The target was a DUF448 domain-containing protein from an Actinomycetes bacterium.

Target sequence: MSPVRTCVGCREQAPSNEMLRCTTDGIRVHFGRNEPGRGAWTHPLEACVTQADRRRAWSRALKVAGPLDTSALLEELLVKNGHERAV

Starting nanobody, numbered sequentially along the chain: QVQLVESGGGVVQPGRSLRLSCAASGSLSDLIVMGWYRQAPGKQRELVASIASGSGATNYADSVKGRFTISRDNSKNTMYLQMNSLKPEDTAVYYCYALLWEENESGRDYPLAYWGQGTQVTVSS

The predicted pose of the binder on its target:
Amino acid sequence: MSPVRTCVGCREQAPSNEMLRCTTDGIRVHFGRNEPGRGAWTHPLEACVTQADRRRAWSRALKVAGPLDTSALLEELLVKNGHERAV
Amino acid sequence: QVQLVESGGGVVQPGRSLRLSCAASGSLSDLIVMGWYRQAPGKQRELVASIASGSGATNYADSVKGRFTISRDNSKNTMYLQMNSLKPEDTAVYYCYALLWEENESGRDYPLAYWGQGTQVTVSS
């Protein structure tokens, strides 16, 4: 059973293997299951990422000053695989 | 690598039902979540429903709660979306997706989404 974590967006708990771990370099937030440093967790849902953005929850959860660039998170959630998508 | 194939779309009258299927092939060992998105002409793609790989916990868009049910049959690697009480605003191309952890060249894991080709659902008024 994976450890339980709290989603930074919706504040609901879930097993960590159903969530995405996020880290920061101080400027941007990226997903990274194995990256060193302080982590924050979100459900793999656009709504949770955007809710965390609206609340400025990323900076608080990751213990960094000022706003962080979270644009890569939504892009990473929707990145196509190596196969062509229809249209 | 994962391939997803949707089926079950069609043209129906308001109030009727459809059941969408998404057959998955390939390795699902690092699966995080599967789900359905939809996109109507001129609109952004929106999440409809999702189901977590381990617990089976579900999530639904407010616009479909109580009408749509997502489920998964692990023995067939197939996900379903039961769509009841269909409305004209449900008209869209429906895409299944699967999100997995993938490892890059340096060994860092990151989430990668796989998408199906889409199946058209049209609810005529």
């Amino acid at each position: 059973m994976s450890p339980v974590r709290t989603c930074v967006g919706c504040r609901e708990q879930a097993p960590s293997n159903e969530m995405l771990r996020c880290t920061t370099d101080g400027i941007r937030v990226h997903f990274g299951r194995n990256e060193p440093g302080r982590g924050a967790w979100t459900h793999p849902l656009e709504a949770c990422v955007t809710q965390a953005d609206r609340r400025r929850a990323w900076s608080r959860a990751l213990k960094v000053a000022g706003p962080l660039d979270t644009s890569a998170l939504l892009e990473e959630l929707l990145v196509k695989n190596g196969h062509e998508r229809a249209v | 690598q994962v391939q997803l194939v949707e089926s079950g779309g069609g043209v129906v009258q308001p109030g009727r039902s459809l059941r969408l299927s998404c057959a998955a092939s390939g390795s699902l060992s690092d699966l995080i979540v599967m789900g359905w998105y939809r996109q109507a002409p001129g609109k952004q793609r929106e999440l409809v429903a999702s189901i977590a790989s381990g617990s089976g916990a579900t999530n639904y868009a407010d616009s479909v709660k109580g009408r749509f049910t997502i489920s998964r049959d692990n023995s067939k690697n197939t996900m379903y979306l039961q769509m009841n009480s269909l409305k004209p605003e449900d008209t869209a191309v429906y895409y299944c997706y699967a999100l997995l952890w993938e490892e890059n060249e340096s060994g860092r894991d990151y989430p990668l989404a796989y998408w199906g080709q889409g199946t058209q659902v049209t609810v005529s008024s």

All structures and binding outcomes here came from computational prediction, and none was measured.

The swap Y97P, at the base of the binder's CDR3, was predicted to be tolerated, ranking about level with the starting design. Tyr97 had only grazed the target's Pro44, and proline made no lasting contact, so little was given up at the interface. The starting design remained the parent, the best design so far and the one on which the next variant was built.

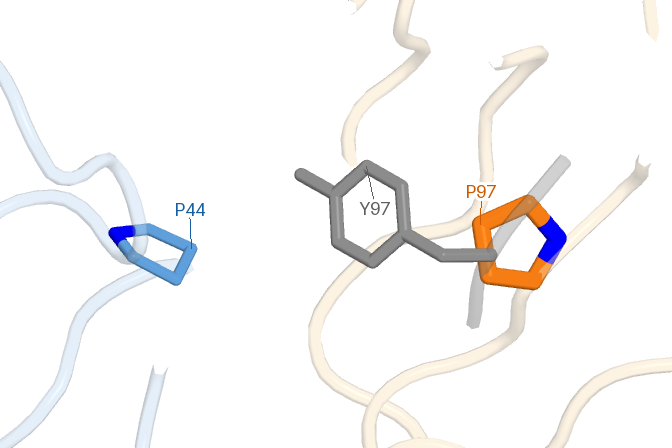
Y97P beside target Pro44, with the old side chain in gray, the new one in orange and target residues in blue. Here and below, any dashes link polar atoms that lie close in one sampled model; the text goes by what most predictions agree on, which may be fewer bonds.

In CDR1, D30G left predicted affinity essentially unchanged. Asp30 had formed a salt bridge with the target's Arg33, which glycine, having no side chain, could not replace. The ion pair apparently contributed little, as often happens when water competes for the charges. The parent was kept.

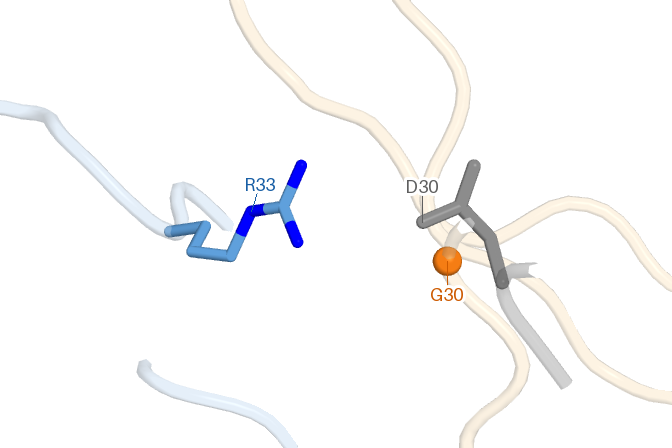
D30G and target Arg33.

The CDR3 variant L112Y ranked better. Leu112 had rested against the target's Lys80, whereas tyrosine lay against Asn81. The binder's Trp115 picked up packing on Lys80, and its Asp109 gained a backbone-to-backbone hydrogen bond with target Arg33. A broad ring with a polar tip may have suited this polar loop better than leucine did, although the benefit could also have come from the adjustments elsewhere. This variant became the parent.

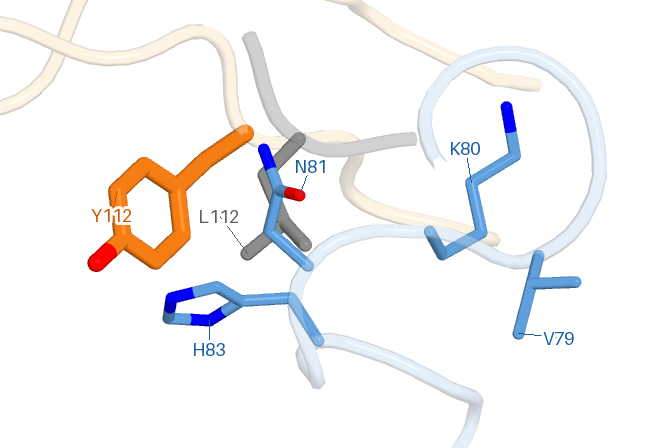
L112Y with target Val79, Lys80, Asn81 and His83.

V33I, in CDR1, was computed to be favorable. Both valine and isoleucine packed against the target's Pro44. Elsewhere, binder Leu99 gained contact with target Leu77, while binder Asn59 lost contact with target Leu45. Isoleucine keeps valine's branched shape and adds one carbon, which plausibly filled the space beside the nonpolar proline ring more snugly. The swap was carried forward alongside L112Y.

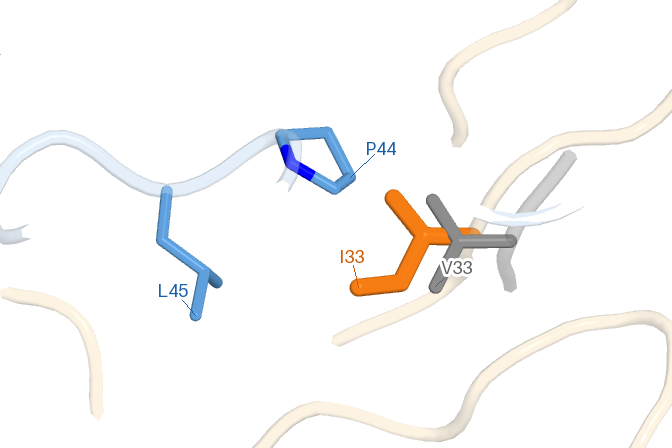
V33I with target Pro44 and Leu45.

Predicted affinity was lower with S53K in CDR2. Ser53 had just brushed the target's Asn17, and the longer, positively charged lysine found no stable partner. The binder's Ile32 also lost its packing on target Pro44, and Leu99 its packing on Leu77. The cost seemed to lie in these disturbed nonpolar contacts, and the swap was dropped.

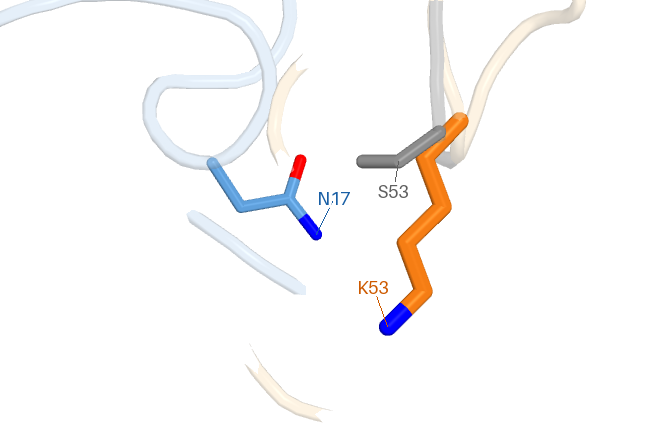
S53K and target Asn17.

Y97F ranked worse than the parent. In this parent, binder Tyr97 formed a hydrogen bond with the backbone of target Leu77, which phenylalanine, lacking the hydroxyl, could not make. The binder shifted on the target. Its Leu99 gained contact with Pro44, but Ile32 left Pro44, Tyr37 left Leu78, and Asp109 lost its backbone bond with Arg33.

The hydroxyl probably helped hold this arrangement in place. Proline had been tolerated at the same position, but in an earlier design that had no such bond to lose. Tyr97 was retained.

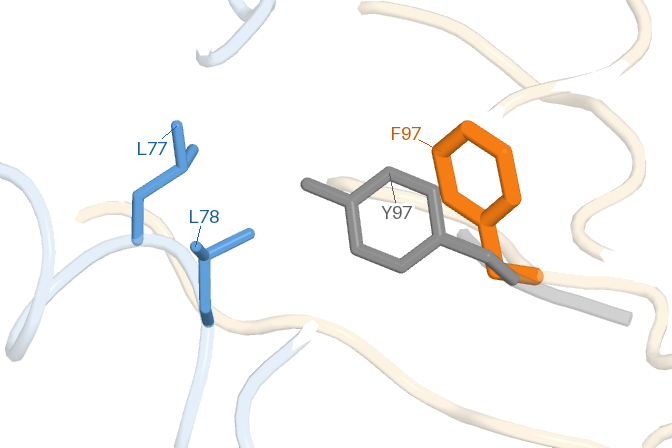
Y97F with target Leu77 and Leu78.

The CDR1 swap L31S was predicted to be severely damaging. Leu31 had made only glancing contact with the target's Asn17, and serine made no steady contact. The losses appeared in the binder's CDR3: Trp101 came away from target Gly32, Asp109 lost its backbone bond with Arg33, and Tyr110 lost a hydrogen bond to Glu35. Leucine may therefore have supported the binder's own loops in a way that a small polar residue could not. The parent stood.

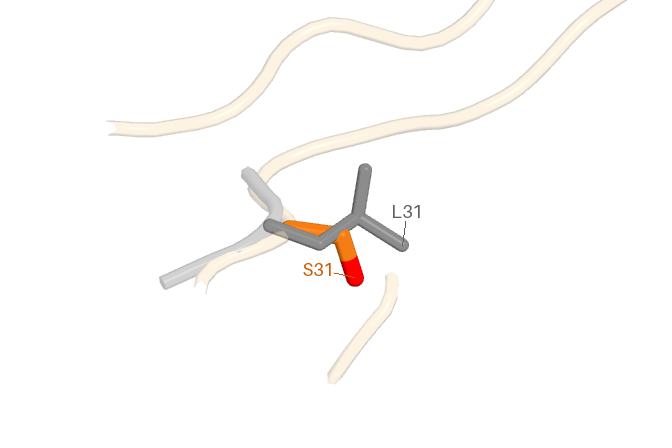
L31S, with no target residue near enough to be drawn.

At the next position, I32D ranked far worse. Binder Ile32 had packed against the target's Glu18 and Pro44, but with aspartate no reliable binding arrangement was predicted, so its contacts could not be assigned. The swap replaced a hydrophobic side chain with a negative charge where it would face a glutamate and a nonpolar ring. Repulsion and the cost of shedding water were likely causes, and Ile32 stayed.

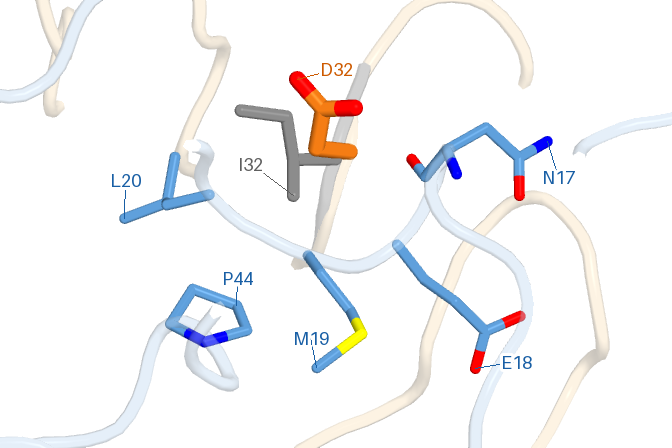
I32D, overlaid on the parent's pose, with target Asn17, Glu18, Met19, Leu20 and Pro44.

D30W was computed to be unfavorable. Tryptophan packed against the target's Arg33 in place of the salt bridge made by binder Asp30. Since glycine had earlier given up that bridge at no evident cost, the bulk of the indole ring was the likelier problem. Aromatic rings can pair well with arginine, but this one brought no predicted benefit and was not kept.

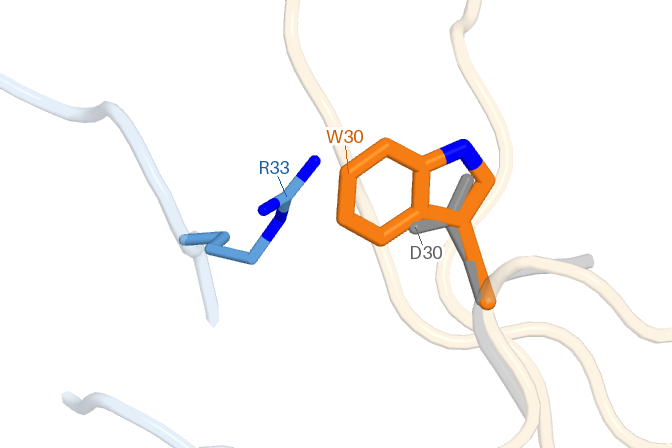
D30W and target Arg33.

S50M, in CDR2, made no appreciable difference to the ranking. Ser50 had scarcely reached the target's Leu45, while methionine packed on both Pro44 and Leu45. Binder Leu99 also gained contact with Pro44, but it lost Leu77, and the binder's Ile32 and Ala113 lost Pro44 and Leu78, respectively. The new hydrophobic packing appeared to be offset by what it displaced, and the parent did not change.

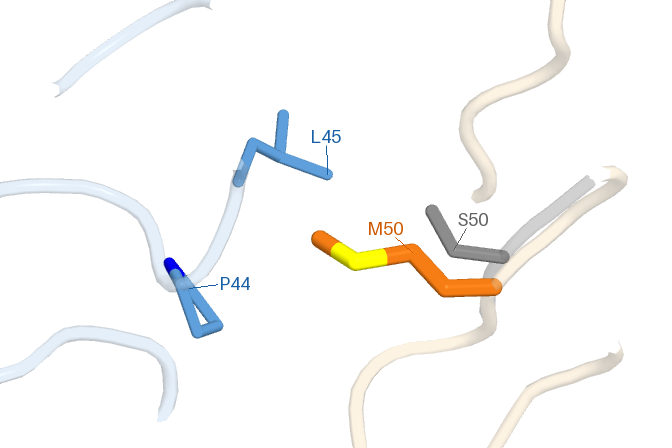
S50M with target Pro44 and Leu45.

Predicted affinity fell sharply with A52K, also in CDR2. Lysine packed against the target's Glu18, as alanine had, but formed no salt bridge despite the opposite charges. Meanwhile, binder Ile32 traded its contact with Glu18 for one with target Leu20. The site probably had room for a methyl group but not for a long, charged side chain. Ala52 was kept.

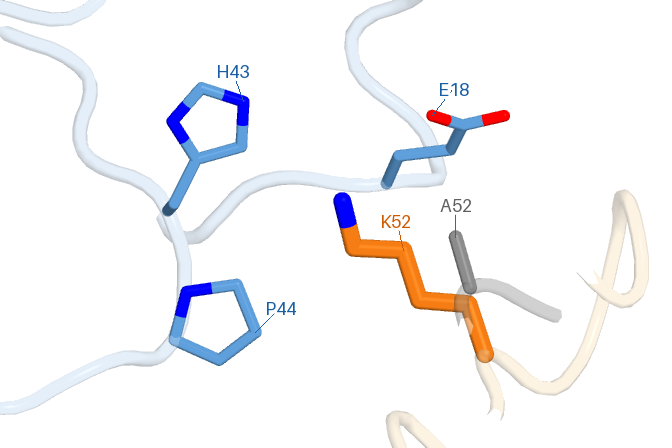
A52K with target Glu18, His43 and Pro44.

Y114F, at the end of CDR3, ranked far below the parent. Tyr114 had no persistent contact with the target, and phenylalanine only skimmed target His83. Binder Leu99 moved from target Leu77 to Pro44, Trp101 lost Gly32, and Asp109 lost its backbone bond with Arg33. The contacts at position 114 did not explain so large an effect, though the hydroxyl may have helped organize CDR3. The swap was discarded.

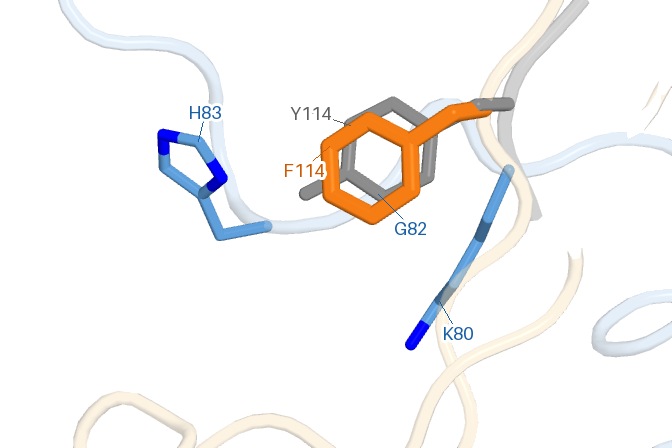
Y114F with target Lys80, Gly82 and His83.

S50D was expected to hurt binding badly. Aspartate lost serine's light touch on target Leu45, and the binder settled into a different position. Its Leu99, Pro111 and Trp115 gained contacts with the target's Pro44, Lys80 and Asn81, respectively. However, Ile32 left Pro44, Tyr37 left Leu78, and Tyr97 lost its hydrogen bond to Leu77. Given that serine and methionine were both acceptable here, a charge beside the nonpolar Pro44 and Leu45 was the probable cause. The parent was retained.

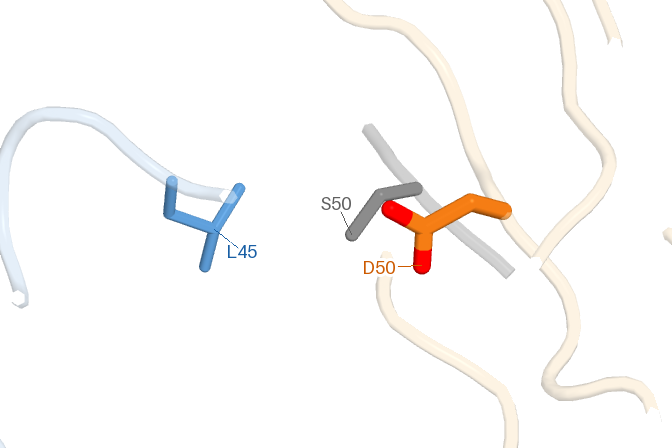
S50D and target Leu45.

With Y114K, predicted affinity was again lower than the parent's. Where tyrosine had made no steady contact, lysine lightly brushed the target's Asn81 and Gly82. Binder Leu99, Trp101 and Tyr110 gained packing on target Pro44, Phe31 and Glu76, respectively, but Ala113 lost Leu78, and the hydrogen bonds from Asp109 to Arg33 and from Tyr110 to Glu35 disappeared. Both replacements of Tyr114 had thus rearranged CDR3 contacts, suggesting a role in shaping the loop. Tyrosine stayed.

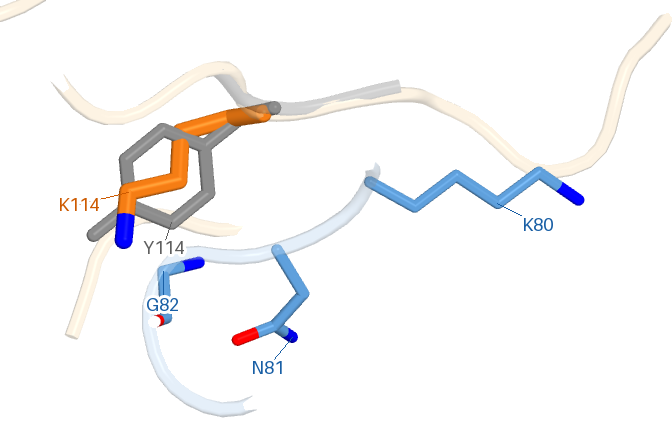
Y114K with target Lys80, Asn81 and Gly82.

The CDR3 swap D109E was predicted to be advantageous. Glutamate preserved everything aspartate had done at the target's Arg33: the packing, the salt bridge and the backbone-to-backbone hydrogen bond. It also added a backbone hydrogen bond to target Asn34. The extra methylene group may have let the charge reach arginine while the loop lay more comfortably against the target. This variant became the new parent.

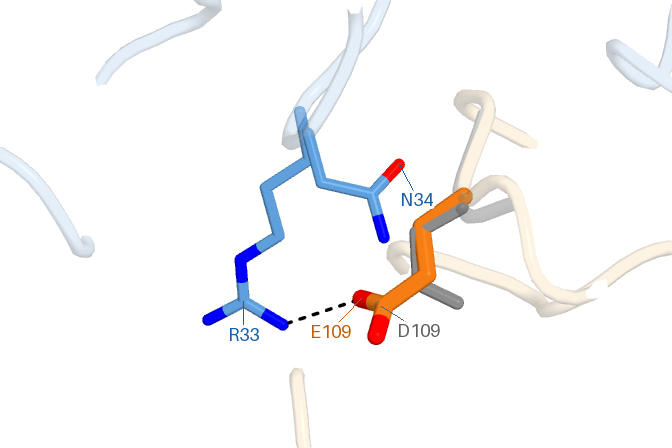
D109E with target Arg33 and Asn34.

W101Y, also in CDR3, ranked worse. Trp101 had spanned the target's Leu20, Gly32 and Arg33, whereas tyrosine reached Leu20 and Arg33 but missed Gly32. Glycine leaves the backbone open to a flat ring, and the larger indole presumably covered this surface more completely. Tryptophan was retained.

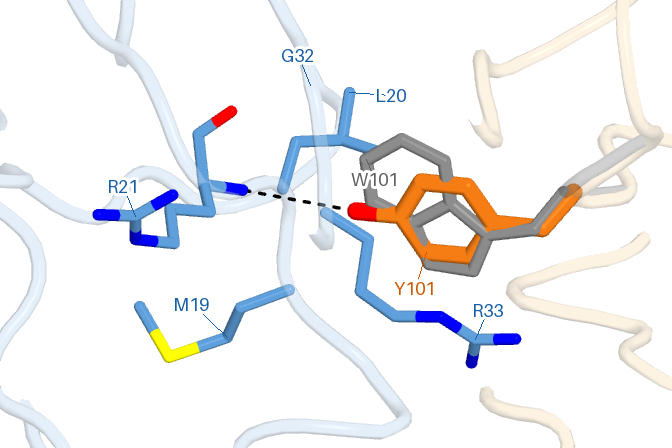
W101Y with target Met19, Leu20, Arg21, Gly32 and Arg33.

N104D, in the same loop, was computed to be unfavorable. Asn104 had been in marginal contact with the target's His83, and aspartate held no steady contact. Binder Glu109 gained packing on target Asn34, but Arg108 lost its hydrogen bond to that residue's backbone, Tyr110 left Gly32, and Leu99 left Leu77. The added charge may have unsettled an already acidic loop or been repelled by the nearby target Glu84. The swap was not kept.

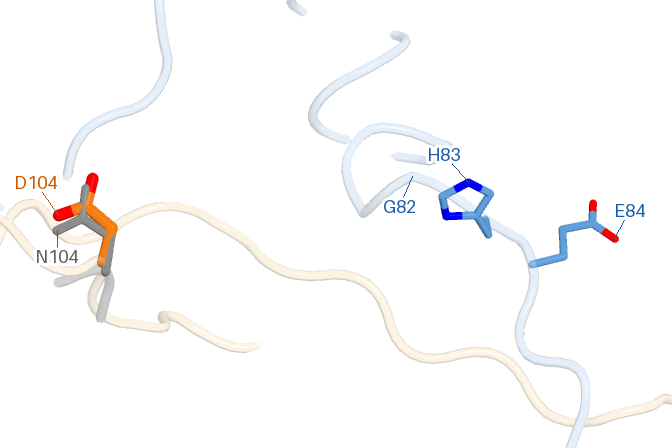
N104D with target Gly82, His83 and Glu84.

The best design overall was V33I/D109E/L112Y, which ranked far better than the starting nanobody and had a confidently predicted interface.

Final sequence: QVQLVESGGGVVQPGRSLRLSCAASGSLSDLIIMGWYRQAPGKQRELVASIASGSGATNYADSVKGRFTISRDNSKNTMYLQMNSLKPEDTAVYYCYALLWEENESGREYPYAYWGQGTQVTVSS

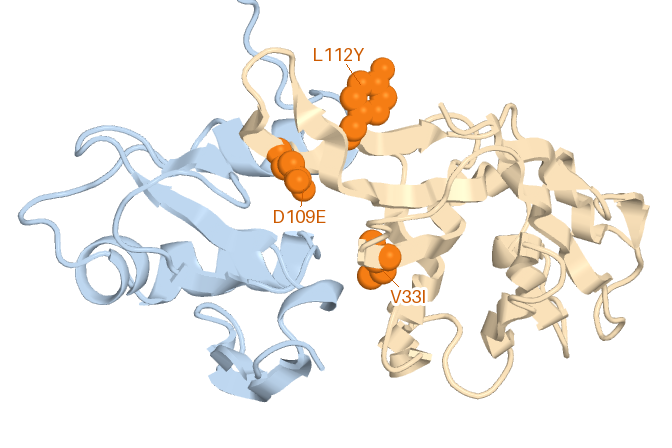
The final complex, with the target in pale blue, the binder in pale orange and the side chains changed by V33I/D109E/L112Y as orange spheres.

Taken together, the predictions favored closely fitted hydrophobic side chains against the target's nonpolar residues. Binder Ile32 and Ile33 covered Pro44, Leu99 bridged Leu20 and Leu77, Pro111 met Leu20 and Phe31, and Tyr37, Ala113 and Trp115 gathered around Leu78. Large aromatics were preferred at binder position 101, where tryptophan spanned Leu20, Gly32 and Arg33, and at 112, where tyrosine lay against Asn81.

The favored polar contacts included glutamate at binder position 109, paired with target Arg33 within a stretch of CDR3 that hydrogen-bonded to Arg33, Asn34 and Glu35, and tyrosine at 97, bonded to the Leu77 backbone. Near target Glu18, the best design kept a small Ala52 and a hydrogen-bonding Ser55. The salt bridge from binder Asp30 appeared dispensable.

The predictions disfavored negative charge at binder positions 32, 50 and 104, lysine at 52 and 53, and a bulky ring at 30. They also argued for preserving Leu31 and Tyr114, which had little or no contact with the target but seemed to support the loops that did.